# How a minibinder fits a Bifidobacterium LuxR family regulator

The binder covers a largely helical surface of its target, a LuxR family transcriptional regulator from Bifidobacterium. Nonpolar side chains fill the middle of this patch, with charged residues around the edges. The binder, 87 residues long, faces it with helix 1, helix 3 and a loop.

Target sequence: MAIRIGIVDNDPYALKVFRAMIERMAPDFEVVWTTNLGAVAISRCLSPAKRPDVLVTDMSMGDVPGTEVCRAIRAKTPEVGLVGVTSYALASFRDEAARCGAQALVGKTDLDGLALAIRGAAQGLPTNPVEGGGAQPFVDAETAHLSLEDAAFVRRGALSAKERDTLRWYAEGLTTKEVAERLGVGAVTVSTYERRALAKLGARSRAHAISICVKRHEI

Starting binder: DDDDDDDEDEARVARLFQQLLEWAEVLEEKPSREVLEDILEDVEEIIEELEEEIESGGSSKYLRKVLKIYKIFAQMLKNEIEEEDDD

Nothing here is measured: both the structures and the outcomes are computed predictions. Each variant is made from the current lead, meaning the best design so far, and compared with it. All substitutions are in the binder.

## The nonpolar center and its neighbors

The first variant is F17->L/A24->S, both in helix 1. Binder F17 lies against target V17, F18, M21, K108, T109 and L111, while binder A24 touches target Y13 and A14. The pair is predicted to be tolerated, with no real gain, so the starting design stays. Leucine keeps target M21, T109 and L111, serine keeps alanine's partners, and binder Q18 loses target T109. Some of the ring's reach seems dispensable.

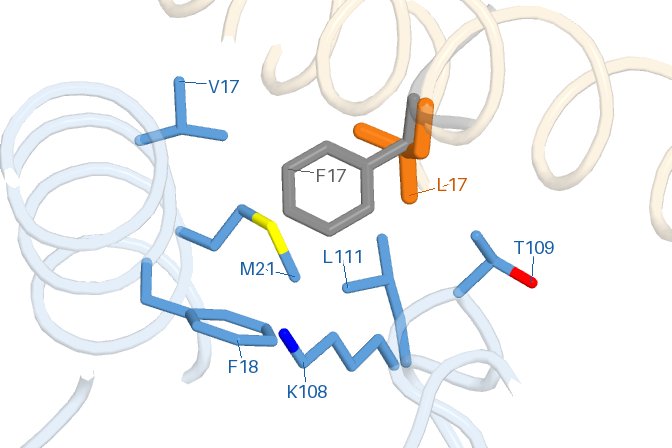
F17->L beside target V17, F18, M21, K108, T109 and L111, with the old side chain gray, the new one orange and target residues blue. In every panel, a dashed line is a polar contact in that particular model; a bond that most other predictions lack is treated as absent in the text.

Next comes I69->A/E80->N in helix 3. Binder I69 rests on target A20 and M21, and binder E80 touches and hydrogen bonds to target Y13. This variant ranks far worse and is dropped. The binder can no longer be placed reliably on the target. Lost nonpolar bulk, a lost hydrogen bond or both could be responsible.

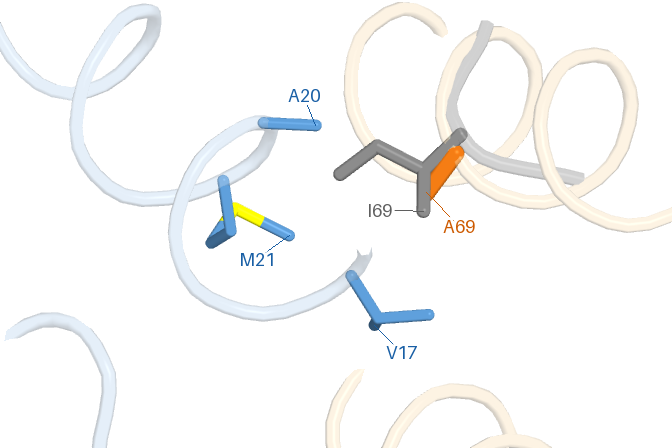
I69->A, laid onto the earlier design's pose, near target V17, A20 and M21.

F17->S puts a small polar group in place of the ring that contacts target M21, L111 and their neighbors. It is predicted to be severely damaging and is not kept. No dependable binding arrangement emerges. Since leucine is accepted here, the position probably needs a sizable nonpolar side chain, though not necessarily an aromatic one.

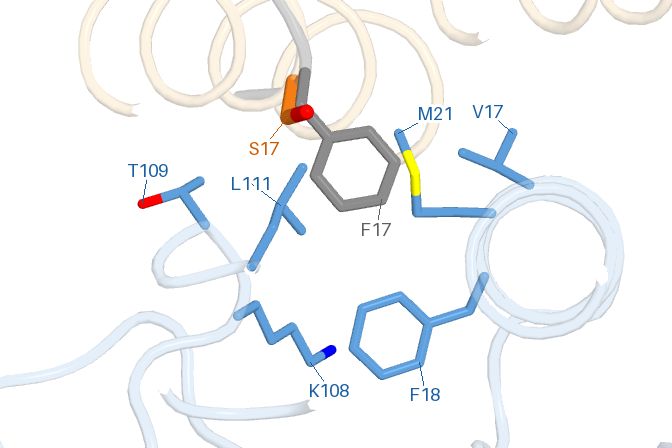
F17->S, laid onto the earlier design's pose, with target V17, F18, M21, K108, T109 and L111.

L21->F/A24->S changes a leucine that touches only target K108, along with the alanine on target Y13 and A14. The combination is computed to be favorable and becomes the current lead. Binder F21 spans target A14, V17, F18, M21, K108 and T109, and serine retains alanine's contacts. Meanwhile binder F17 gives up target V17 and F18, and binder Q18 leaves target T109. The new ring's broad coverage is a plausible explanation, although the two substitutions are not separated here.

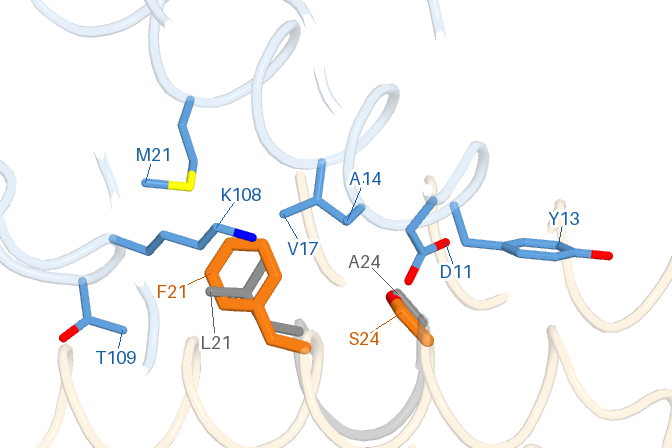
L21->F/A24->S among target D11, Y13, A14, V17, M21, K108 and T109.

F17->L is now tried alone, in a design where binder F17 touches target M21, T109 and L111. It is expected to enhance affinity greatly and is carried forward. Leucine has the same partners, so contacts alone do not explain the gain. However, this design differs from the first variant only at binder position 21, which shows that F21 matters alongside L17. Two phenylalanines one helical turn apart may crowd each other, with leucine letting the remaining ring settle.

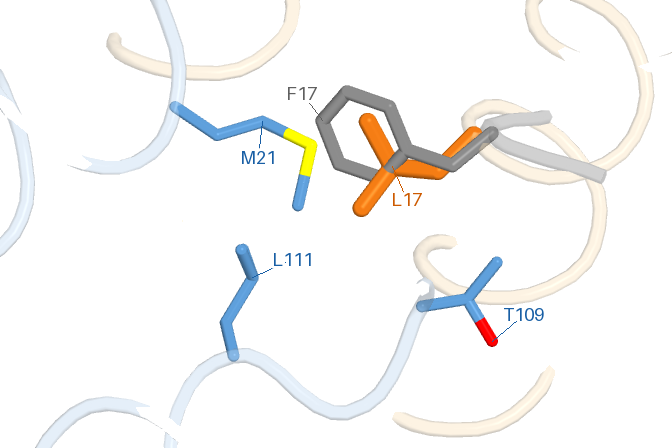
F17->L against target M21, T109 and L111.

## The rim of the patch

Y62->F/E80->F alters opposite ends of the interface. Binder Y62, in the loop, touches target L111 and D112 and hydrogen bonds to the latter, while binder E80 hydrogen bonds to target Y13. The variant is expected to be a much weaker binder and is discarded. Its position on the target becomes uncertain. Phenylalanine can make neither side-chain hydrogen bond, which suggests that at least one matters. Both variants that replace binder E80 fare badly, but neither isolates it.

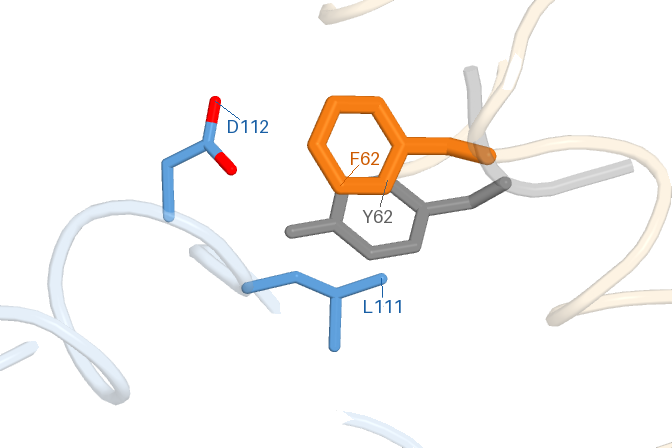
Y62->F next to target L111 and D112.

L27->A shortens a helix 1 side chain that leans on target Y13. It ranks worse, so leucine stays. Alanine still touches the tyrosine, and binder F73 and L77 gain contact with it, but binder E80 no longer nestles against it. The rearrangement apparently fails to replace the cover that leucine gives the ring.

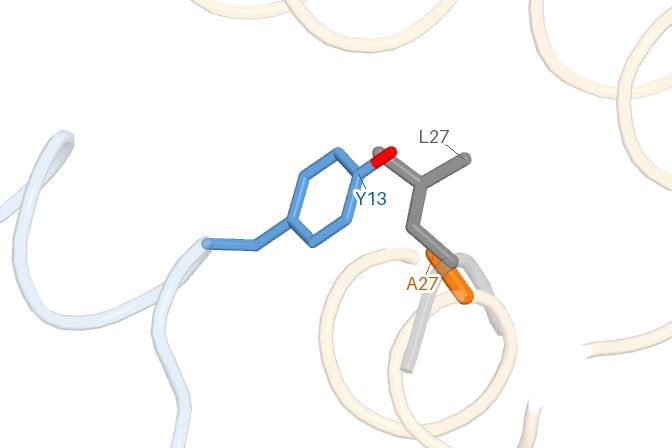
L27->A beside target Y13.

In A14->E/K65->L, the binder's alanine only grazes target T109, and its lysine hydrogen bonds to the backbone of target R24. The pair is predicted to be advantageous, and both substitutions join the current lead. Binder E14 rests on target T109, despite the like charge of target D110 nearby, and binder L65 lies against target R24 and M25. Binder L20 loses target V17, and binder I69 loses target A20. The added packing may outweigh these losses and the missing hydrogen bond, but either substitution could be driving the gain.

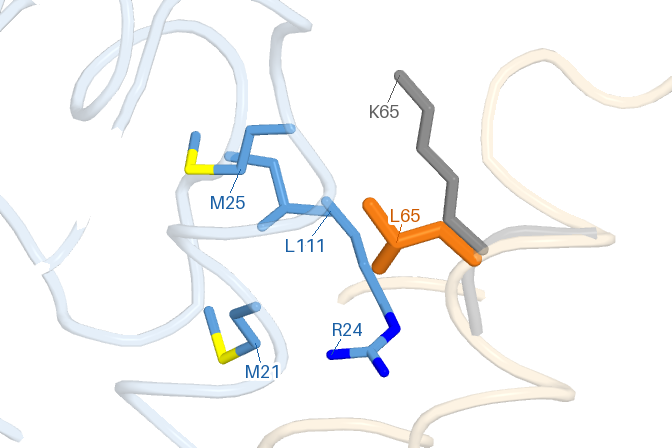
K65->L with target M21, R24, M25 and L111.

K61->E/M76->Q replaces a loop lysine that forms a salt bridge with target D112 and a helix 3 methionine lying on target Y13 and K16. This is computed to be strongly unfavorable, and neither is retained. Binder E61 finds no lasting partner, glutamine keeps methionine's contacts, and binder I69 regains target A20. Reversing a charge near an aspartate could be costly, as could putting a polar amide against the tyrosine.

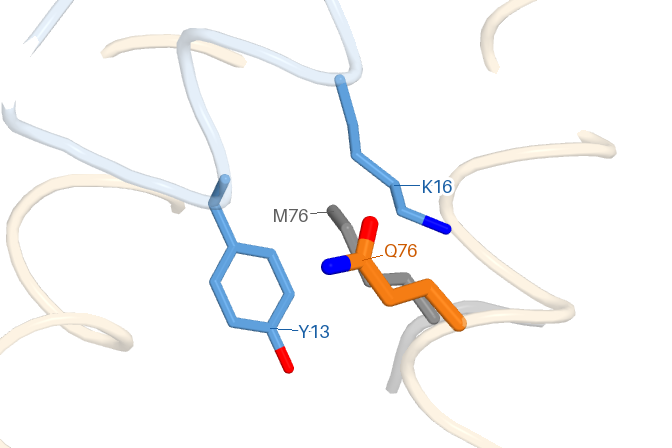
M76->Q beside target Y13 and K16.

With E14->G/L27->F, the outgoing residues touch target T109 and Y13, respectively. The variant is expected to reduce affinity and is set aside. Glycine hardly reaches target T109, phenylalanine stays on target Y13, and binder I69 again picks up target A20. Glycine may loosen helix 1 as well as removing a contact, or the larger ring may fit less comfortably than leucine.

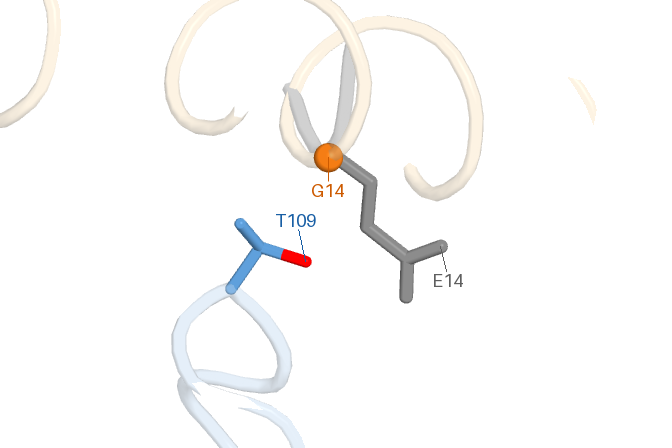
E14->G near target T109.

Y62->H changes the loop tyrosine that sits on target L111 and D112. It ranks about the same, leaving the current lead in place. Histidine preserves the contact with target L111 and the hydrogen bond to target D112, so another ring able to donate a hydrogen bond seems sufficient. Binder L65 also reaches target L111. The salt bridge from binder K61 disappears, suggesting that it is not essential in itself.

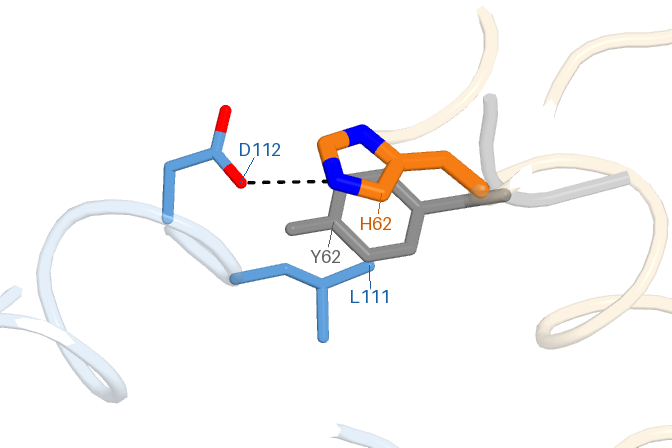
Y62->H with target L111 and D112.

## Along the faces of helices 1 and 3

L17->F/I72->V involves the leucine on target M21, T109 and L111 and an isoleucine that just brushes target A20 and R24. It is predicted to be damaging and goes no further. Both positions keep their partners. Elsewhere, binder L65 loses target M25, while binder E28 and I69 gain target P12 and A20, respectively. The result fits the earlier preference for leucine beside binder F21, although the valine may contribute.

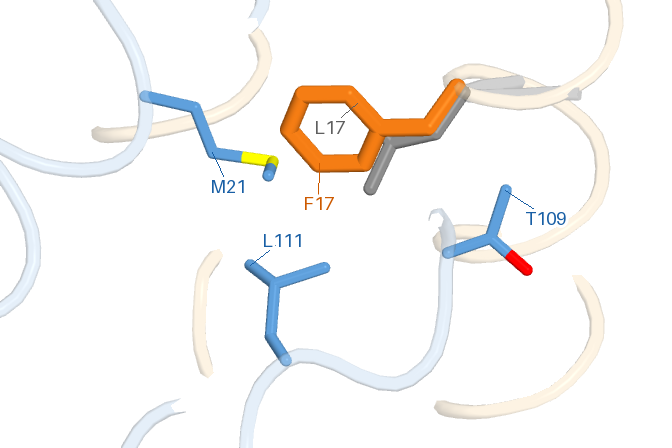
L17->F against target M21, T109 and L111.

E14->Q/M76->L swaps the glutamate on target T109, close to target D110, and the methionine on target Y13 and K16. The pair is computed to be neutral and is not adopted. Glutamine holds target T109 without the like-charge pairing, while leucine keeps only target K16. Either both changes matter little, or relief of repulsion offsets the lost tyrosine contact.

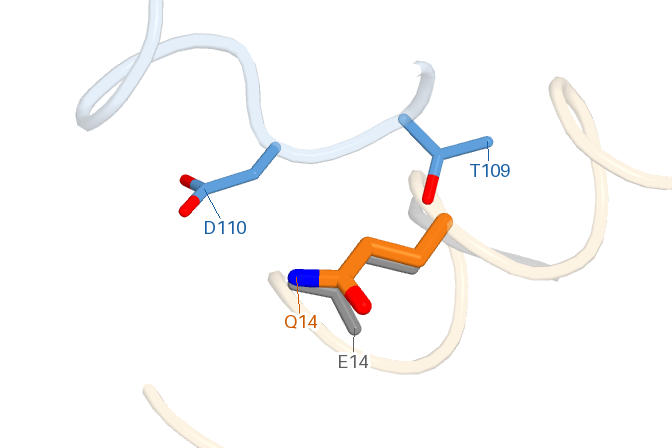
E14->Q beside target T109 and D110.

S24->K/L65->Y enlarges the serine facing target Y13 and A14 and the leucine on target R24 and M25. It ranks far below the current lead and is rejected. The binder adopts a different pose: its K24 touches target L111 and forms a salt bridge with target D112, and its Y65 meets target A14, V17 and K108. One or both larger side chains probably fit poorly in the original arrangement. Attractive new contacts can therefore be a sign of displacement.

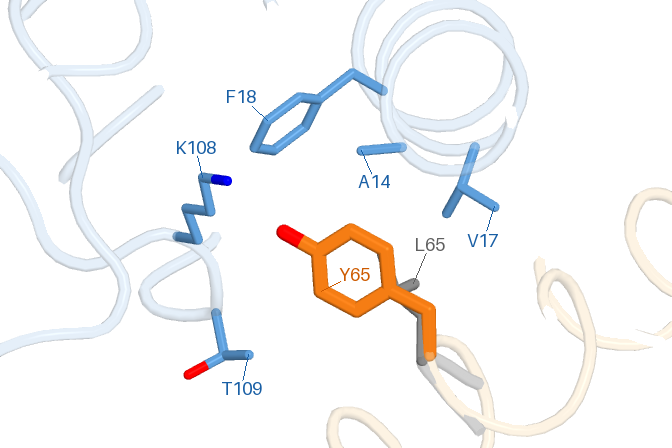
L65->Y, with the old binder laid onto the new pose, near target A14, V17, F18, K108 and T109.

V13->T/F21->L changes a valine at the fringe of target L111 and the phenylalanine spread across the center of the patch. The result is expected to be a weaker binder, so the current lead stands. Threonine remains marginal, whereas leucine retains only target K108, giving up target A14, V17, F18, M21 and T109. Binder I69 gains target A20. Reduced central coverage is the likeliest cause, though a cost from threonine cannot be excluded.

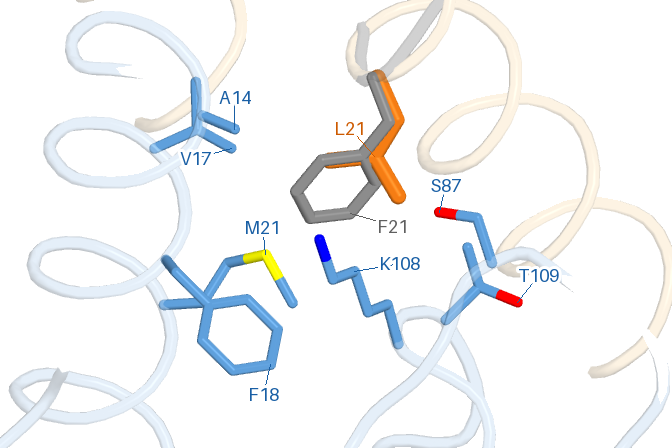
F21->L among target A14, V17, F18, M21, K108 and T109.

E28->V/I69->V replaces a glutamate pressed against the similarly charged target D11 and an isoleucine touching target M21. The variant ranks better and becomes the current lead. Binder V28 contacts target D11 and Y13, binder V69 contacts target A20 and M21, and binder S24 gains a hydrogen bond to target D11. Removing repulsion may let helix 1 sit more comfortably, while valine at binder position 69 preserves nonpolar bulk that alanine lacks. Their separate contributions remain unknown.

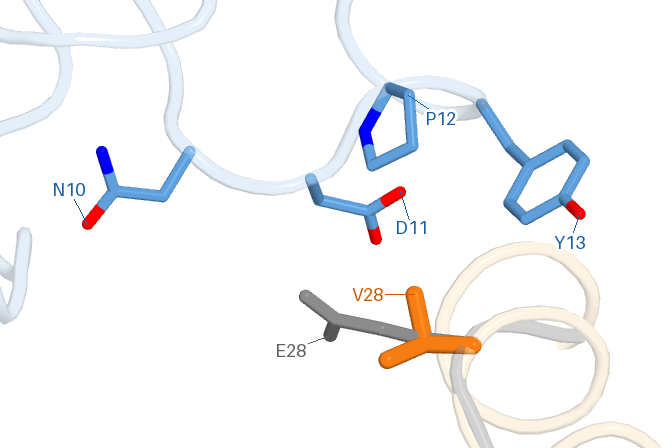
E28->V beside target N10, D11, P12 and Y13.

## The interface as a whole

That last variant is the best overall. It carries A14->E/F17->L/L21->F/A24->S/E28->V/K65->L/I69->V, ranks far better than the starting design and has a confidently predicted interface.

Final binder: DDDDDDDEDEARVERLLQQLFEWSEVLVEKPSREVLEDILEDVEEIIEELEEEIESGGSSKYLRLVLKVYKIFAQMLKNEIEEEDDD

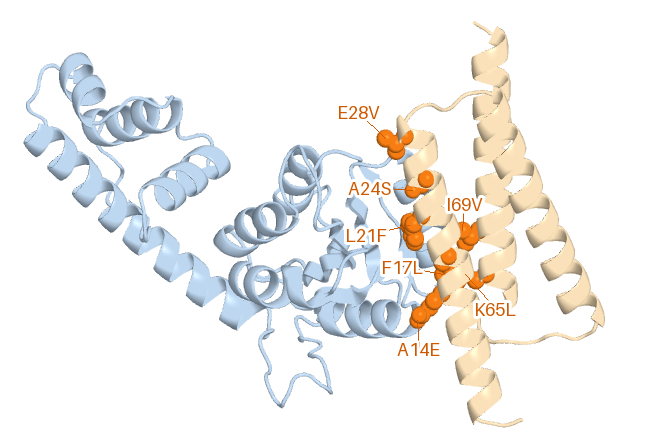
The final complex, with the target pale blue, the binder pale orange and side chains that differ from the start shown as orange spheres.

At the center, the predictions favor phenylalanine at binder position 21, covering the surface around target V17, F18 and M21, paired with leucine at binder position 17. Binder L20, L65, V69 and F73 extend this nonpolar face, although L20 and F73 are never varied.

Around target Y13 and D11, the favored binder has a small residue at 24, leucine at 27 and an uncharged valine at 28. It also keeps a nonpolar side chain at 76 and a hydrogen-bonding glutamate at 80. Near target D112, it has tyrosine or histidine at binder position 62 and retains lysine at 61. Most of these preferences come from paired substitutions and are correspondingly less certain.

The predictions argue most directly against serine at binder position 17, phenylalanines at both 17 and 21, and alanine at 27. With less certainty, they discourage glycine at 14, alanine at 69, bulkier residues at 24 and 65 together, removal of the hydrogen bonds at both ends of the interface, and acidic side chains at 28 or 61, where the binder faces the target's aspartates.